Side-chain swaps in a minibinder against a DUF2569 family protein

Target, a DUF2569 family protein from Pseudomonadota: MAKNPYISGVGGWLGFLIFGLTILSPLSGFGKLSSEFRDALEQFPQLAGNSQWQNYKLMSWLIFTTSAVISFSAGYRLWKAHFNESVRFAILALWLAGPLANILYMASAFLIFGDSVGGNATAKMIGGTIASCVAAGIWTAYLMRSVRVRNTYNLPYSGQ

Starting binder, 81 residues: GEDEIEEIIIKLLQLILTTMIIIVIQNAKEKGKSPEEIKKIIKILIIIKKFLTYLIKILIDFVFDKETEEEKKEKKKKKKE

Modelled complex:
């Protein structure tokens, strides 16, 4: 029987990605969003009764929750289901939970607040979207080119 | 399967976009905008919704290599030797 000494399994950058998708991203996203809302109310207490602010928070939590579920699912599949489909779903999740989510946050801000969104806030949101595209691209390239990923998830004789 | 996952993702996107449209319409009515202004806003939102849905479908097709799977099934189905 031929031995298959190879780099395989959860480790290295793959382990970090799985941890990031399942735990770090949902927790840090929740904390960041909560903190931003708290800081906004501290600076502008009148927002507490403002219906546009409440709608913005609703949209933000809806976008976040969807992104967090997708991200967790991707990390969990990478951890437990070692098939090529898990890698493909992880790539999808990176683009949905990063760039798309940032675009949706930005759209929500402009559609609810309109002319109240300043140029500095606009630049920050565009910058964040670009950064998320870069991050998604780097991880996508990693998932497509890594020997560890190929060995862990690609079963050449499988009909899938 | 992957078709079910695609359907769920599209439904979640539609939920987010529909909620956003409802909120924008409600805000426009509260600000006293005319029906014509509201209709213009709705038209823009529908265009954005279609564009985002199209981008997601392209991304899903690329990620899951759907053409290759269909090509493989078509070749097997049309197998004559």
């Amino acid at each position: 029987m031929a031995k298959n000494p190879y780099i395989s399994g959860v480790g290295g950058w793959l382990g970090f990605l799985i941890f990031g998708l399942t735990i770090l991203s949902p927790l840090s996203g929740f904390g960041k969003l909560s903190s931003e809302f708290r800081d906004a109310l501290e600076q502008f207490p009148q927002l507490a009764g403002n219906s546009q602010w409440q709608n913005y928070k609703l949209m933000s939590w809806l976008i976040f929750t969807t992104s967090a579920v997708i991200s967790f699912s991707a990390g969990y599949r990478l951890w437990k289901a070692h098939f090529n489909e898990s890698v493909r779903f992880a790539i999808l999740a990176l683009w949905l939970a990063g760039p798309l989510a940032n675009i949706l946050y930005m759209a929500s801000a402009f559609l609810i607040f309109g002319d109240s969104v300043g140029g500095n806030a606009t630049a920050k949101m565009i910058g964040g979207t670009i950064a998320s595209c870069v991050a998604a691209g780097i991880w996508t390239a990693y998932l497509m080119r890594s020997v560890r990923v190929r060995n862990t998830y690609n079963l050449p004789y499988s009909g899938q | 399967g992957e078709d079910e996952i695609e359907e769920i993702i599209i439904k979640l996107l539609q939920l987010i976009l529909t909620t956003m449209i409802i909120i924008v319409i409600q805000n426009a009515k509260e600000k006293g905008k005319s029906p014509e202004e509201i209709k213009k806003i709705i038209k823009i939102l529908i265009i954005i919704k279609k564009f985002l849905t199209y981008l997601i479908k392209i991304l899903i097709d690329f990620v899951f290599d759907k053409e290759t799977e269909e090509e493989k099934k078509e070749k097997k189905k049309k197998k004559k030797e």

The site was a largely hydrophobic face formed by the target's helices. Binder helix 1 ran from target R77, E85 and F89, past T66 and M59, to N55 and I112. Binder helix 2 came back alongside it, over target L111, L100, W95 and L92, as far as R88. Every structure here was predicted, and each verdict on binding was computed from the modelled interface rather than measured. Each candidate was made from, and compared with, the best design so far, and the swaps always refer to binder residues.

1. I5V/L12M left predicted binding about the same, so the starting design stayed. The smaller valine still rested against target F89, and methionine met target T66 as leucine had. Both swaps preserved hydrophobic character and the existing partners, which probably explains the tolerance.

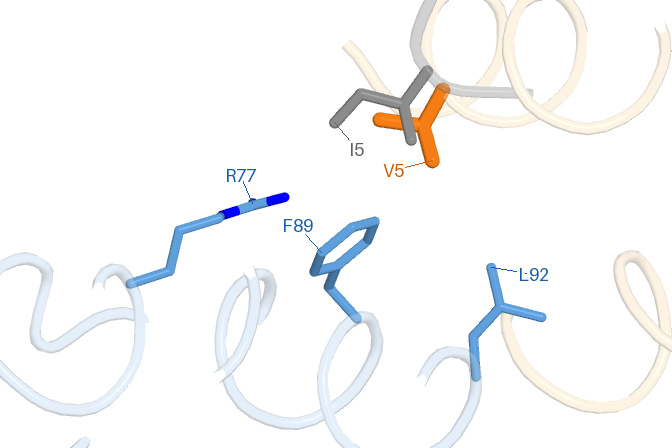
I5V beside target R77, F89 and L92, with the old side chain gray, the new one orange and target residues blue. Dashes in these pictures mark polar contacts in a single prediction; the description keeps to bonds found in a majority of the models.

2. E6Q came out far ahead in the prediction and was carried forward. Neither side chain at this helix 1 position held a consistent contact with the target. Elsewhere, binder I9 and F64 picked up target F89 and the backbone of binder V63 hydrogen-bonded to target R88, while binder I16 lost target L104 and binder F64 lost target L92. Removing a negative charge may have let this end settle differently, but no direct contact explains the gain.

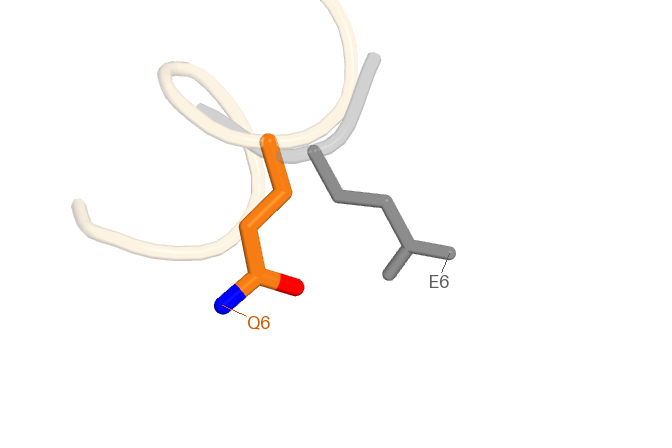
E6Q on the binder, with no target residue near enough to draw.

3. With I9N/E30P, predicted binding was far weaker, and the pair was dropped. These helix 1 residues had supplied a hydrophobic contact with target F89 and a hydrogen bond to target S51, respectively. Afterwards the binder could not be placed reliably. Asparagine is a poor partner for an aromatic surface and proline disrupts helices, so either could have been responsible.

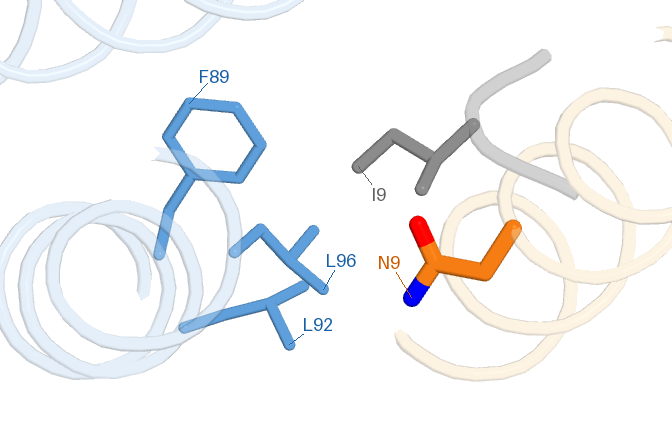
I9N, with the variant laid onto the earlier design's pose, near target F89, L92 and L96.

4. E30D/D65A scored below the best design so far and was not kept. Aspartate, a carbon shorter than glutamate, no longer hydrogen-bonded to target S51. In the binder's loop, alanine gave up the glancing contact of D65 with target R88, and the backbone bond from binder V63 to that arginine also went. Lost polar contacts at either end of the site could account for the decline.

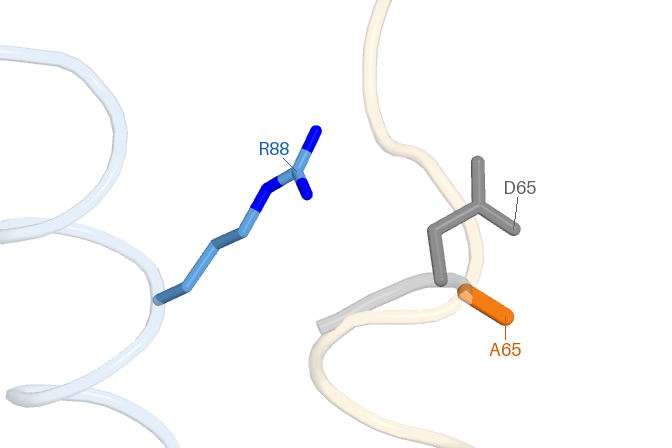
D65A shown with target R88.

5. E30Y/V63K was predicted to destabilize the complex severely and was discarded. Binder V63, on helix 2, had sat against target R88 and I91, and binder E30 had bonded to target S51. The candidate had no dependable docked arrangement. Putting a positive lysine beside an arginine is a plausible cause, although the bulky tyrosine may have contributed.

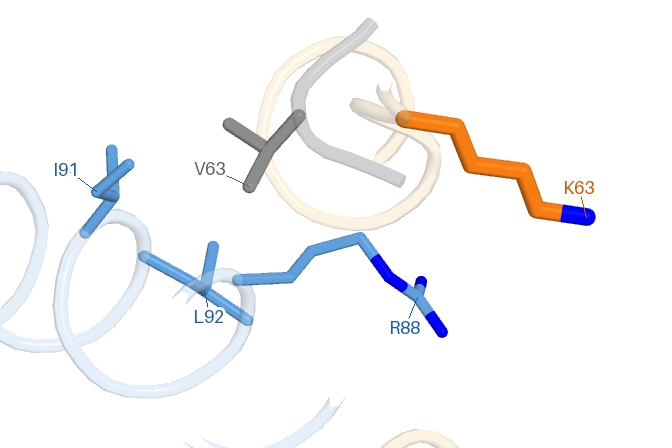
V63K alongside target R88, I91 and L92.

6. L13F/F64Y gave stronger predicted binding and became the best design so far. Binder L13 had only grazed target L100, whereas phenylalanine reached from helix 1 to target T66, I70, L96, L100 and L104. Binder Y64 stayed against target R88 and made a backbone hydrogen bond to it, but let go of target F89. Binder L59 and V63 also gained target L96 and L92, respectively. A ring filling a hydrophobic hollow is the appealing explanation, though neither swap was tested alone.

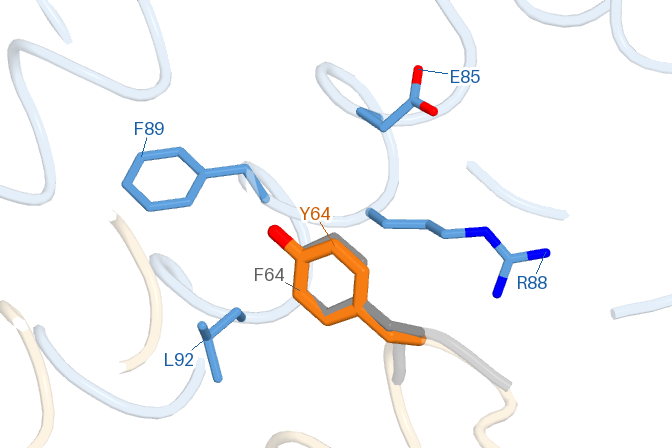
F64Y with target E85, R88, F89 and L92.

7. F13Q/E30G/I56F fell far behind in the prediction and was set aside. Glutamine held none of the ring's contacts, and glycine lost a faint contact with target S51. On helix 2, binder F56 kept target L100 and added L96, without rescuing the candidate. A polar side chain in the hydrophobic hollow probably cost a good deal, and glycine may also have loosened helix 1.

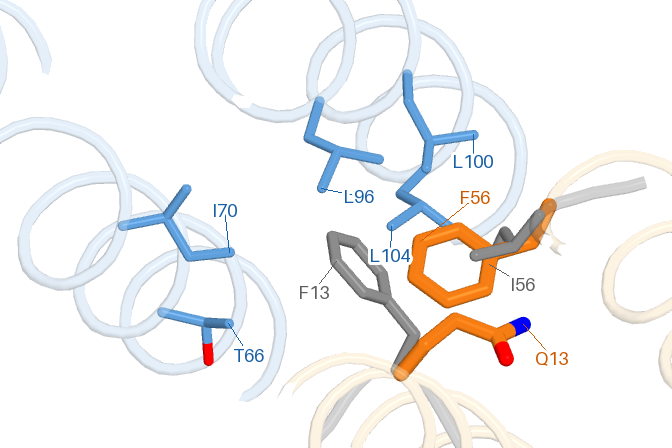
F13Q and I56F among target T66, I70, L96, L100 and L104.

8. E2K/L12E scored far below the best design so far, which stood. Binder E2 had formed a salt bridge with target R77 and leaned on target E85, while binder L12 had covered target T66. Neither replacement engaged the target consistently, and binder I9 lost target F89, although binder M20 gained target A107. Reversing the charge opposite an arginine and bringing a carboxylate to a mostly nonpolar face were both likely liabilities.

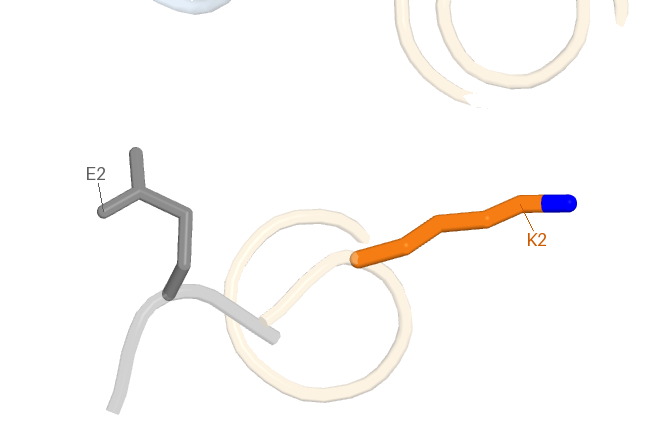
E2K, with the old binder laid onto the new pose and no target residue close enough to draw.

9. N27T made no real difference to predicted binding and was not retained. Asparagine on helix 1 had brushed target Q52 and I112, and threonine sat more firmly against Q52 alone. Exchanging small polar residues at this edge apparently offered little net gain.

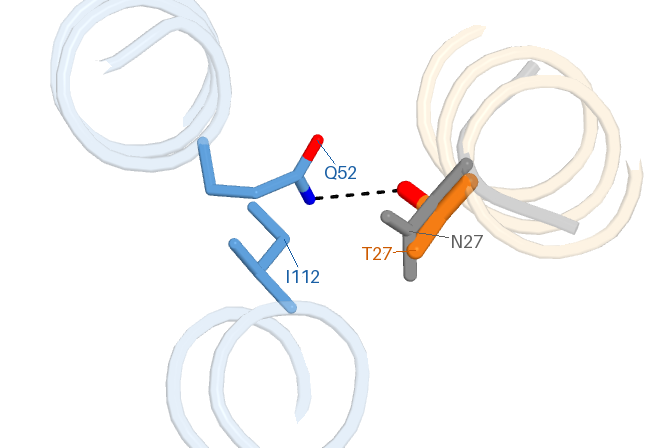
N27T next to target Q52 and I112.

10. L12T/V63I came out level in the prediction, so neither swap was adopted. Threonine still met target T66. Isoleucine kept valine's contacts with target R88, I91 and L92, along with the backbone hydrogen bond. Binder M20 gained target A107 as binder L59 lost target L96. Threonine's methyl group may have supplied enough nonpolar surface, and isoleucine's extra carbon found no new partner.

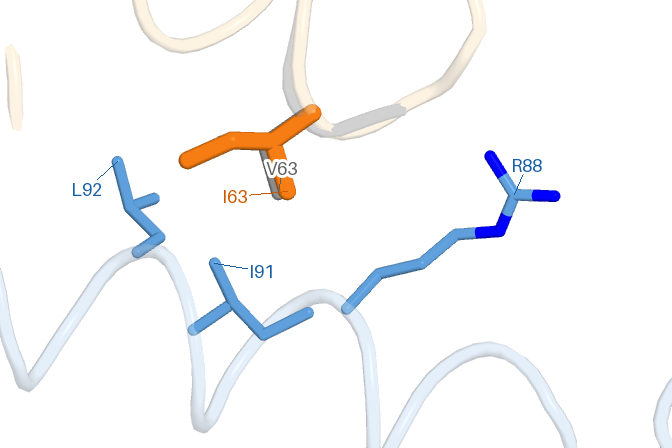
V63I beside target R88, I91 and L92.

11. Predicted binding was weaker for L12N/F13L, and the candidate was dropped. Asparagine only skimmed target T66, and leucine reduced the ring's broad footprint to a light touch on target L104. Binder I9 and L59 lost target F89 and L96, respectively, though binder I56 picked up the latter. This fits a preference for a large ring at binder position 13, but the polar asparagine may share the blame.

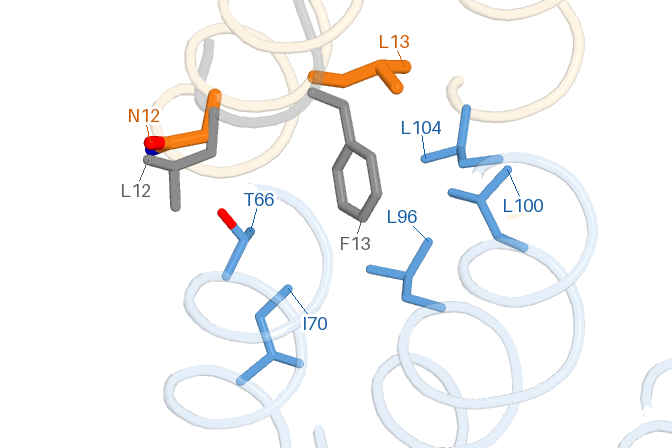
F13L and L12N with target T66, I70, L96, L100 and L104.

12. E2A/L17F/M20F was predicted to destabilize the complex greatly and went no further. Before these helix 1 swaps, binder E2 had paired with target R77, binder L17 had just reached target L104, and binder M20 had nestled among target M59, S108 and L111. The new placement was too uncertain to read contacts from. Alanine cannot form the salt bridge, and the added rings may have crowded the interface.

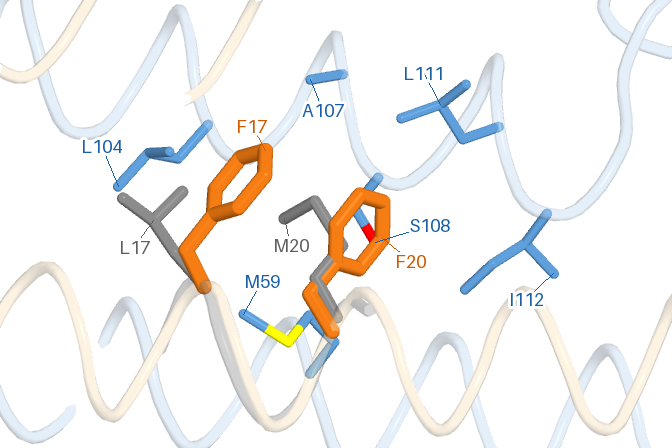
M20F and L17F near target M59, L104, A107, S108, L111 and I112.

13. K31Q scored about even with the best design so far and was left out. Lysine on helix 1 had no lasting target partner, and glutamine made only marginal contact with target Q52. Binder M20 again gained target A107, with no evident benefit.

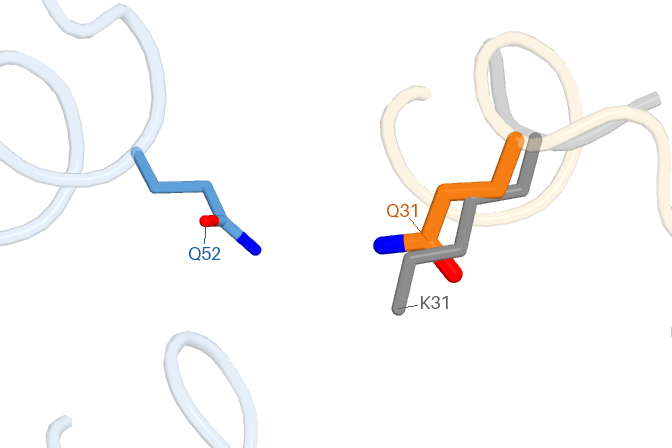
K31Q shown with target Q52.

14. E2G/L17F made predicted binding much weaker and was rejected. Glycine lost the salt bridge to target R77 and scarcely reached target E85. Binder F17 did lie against target L104 more fully than leucine had. At target R88, binder Y64 lost its backbone bond while binder E67 came into contact. The missing salt bridge is the common thread with candidates 8 and 12, but harm from L17F cannot be excluded.

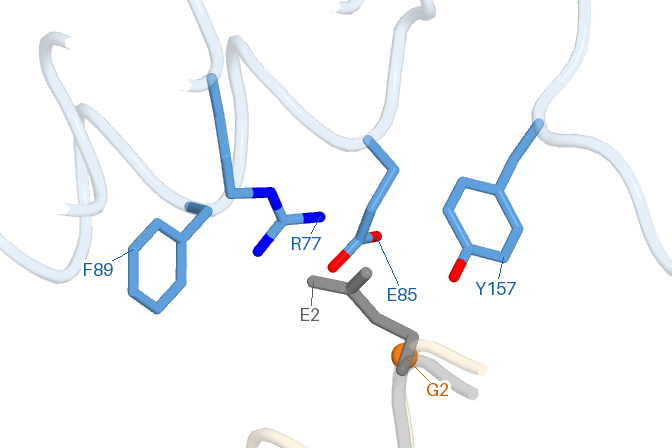
E2G with target R77, E85, F89 and Y157.

15. I23V/E30Q/L45A came out ahead in the prediction, and all three swaps were kept. Binder E30 had by now been only skirting target S51, whereas glutamine hydrogen-bonded to both S51 and N55. Valine retained target N55 and M59 but lost I112, and alanine on helix 2 lightly met target L111, where leucine had lately made no stable contact. Helix 1 seemed to resettle: binder I9, L17 and M20 gained target I70, L104 and A107, respectively, while binder I16 and T19 shed contacts. The amide's bonds may have helped, as may a closer fit allowed by the smaller side chains.

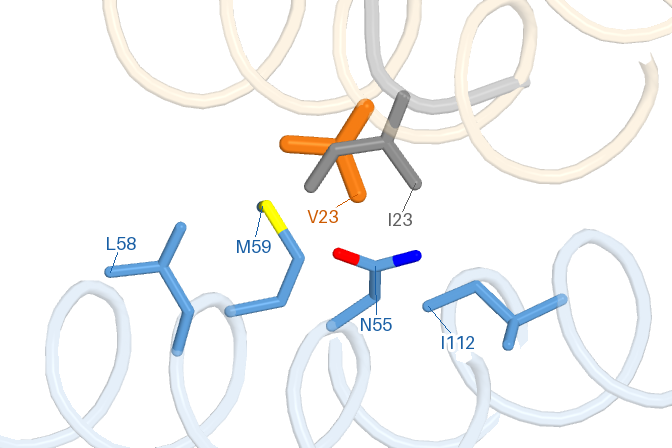
I23V among target N55, L58, M59 and I112.

16. M20L/K31I was predicted to stabilize the complex and was carried forward. Leucine kept methionine's contacts with target M59 and L111, trading A107 for S108, and isoleucine lay against target Q52 as lysine had come to do. Binder N27 and A45 settled onto target N55 and L111, respectively. Binder Q30 still touched target S51 but lost that hydrogen bond, and binder I56 lost target L96. Less flexible, branched side chains may have seated this end better, though the swaps cannot be credited separately.

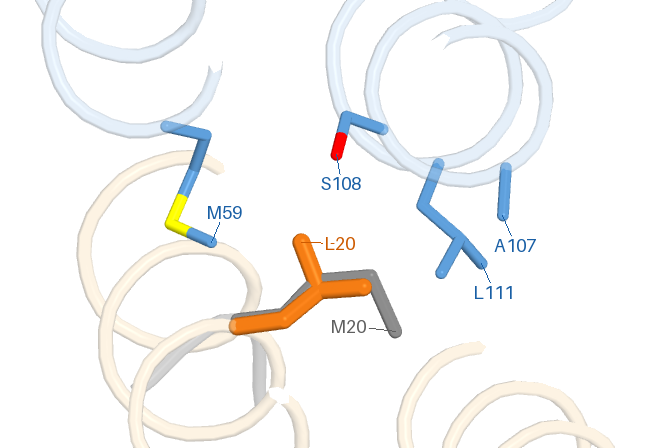
M20L beside target M59, A107, S108 and L111.

The best design overall was candidate 16, which carried E6Q/L13F/M20L/I23V/E30Q/K31I/L45A/F64Y. Its predicted binding was far stronger than that of the start, and its interface was modelled with confidence.

Final sequence: GEDEIQEIIIKLFQLILTTLIIVVIQNAKQIGKSPEEIKKIIKIAIIIKKFLTYLIKILIDFVYDKETEEEKKEKKKKKKE

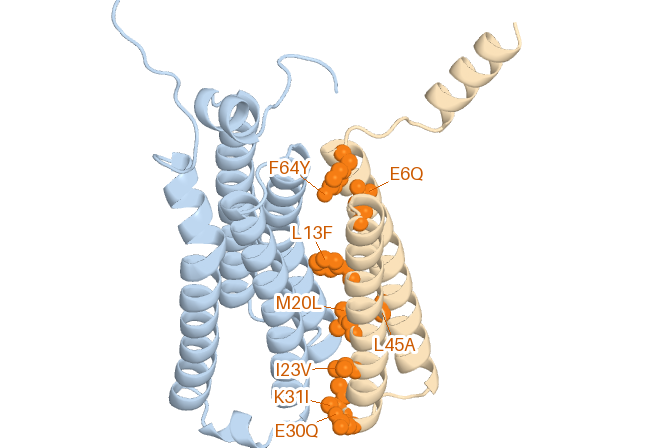
The whole final complex, with the target pale blue, the binder pale orange and side chains that differ from the start as orange spheres.

The predictions favor a binder with a hydrophobic middle and polar contacts at both ends. At the center, they favor phenylalanine at binder position 13, spanning target T66, I70, L96, L100 and L104. Aliphatic side chains carry most of the surrounding surface: binder I5, I9, I16, L17, L20, V23 and V24 on helix 1, and I48, L52, I56, L59, I60 and V63 on helix 2. Binder position 12 accommodated leucine, methionine or threonine, and position 63 valine or isoleucine.

At one end, the favored arrangement has binder E2 paired with target R77, neutral glutamine at binder position 6, and binder V63 and Y64 against target R88. At the other, the amides of binder N27 and Q30 hydrogen-bond to target N55, with binder I31 against target Q52. Only E6Q was shown to help on its own.

The predictions argue against removing the binder's acid at position 2, putting amides or charges at its hydrophobic positions 9, 12, 13 and 63, adding rings at 17, 20 or 56, and placing proline, glycine, aspartate or tyrosine at 30. Each of those swaps came with others, so the individual warnings remain inferences.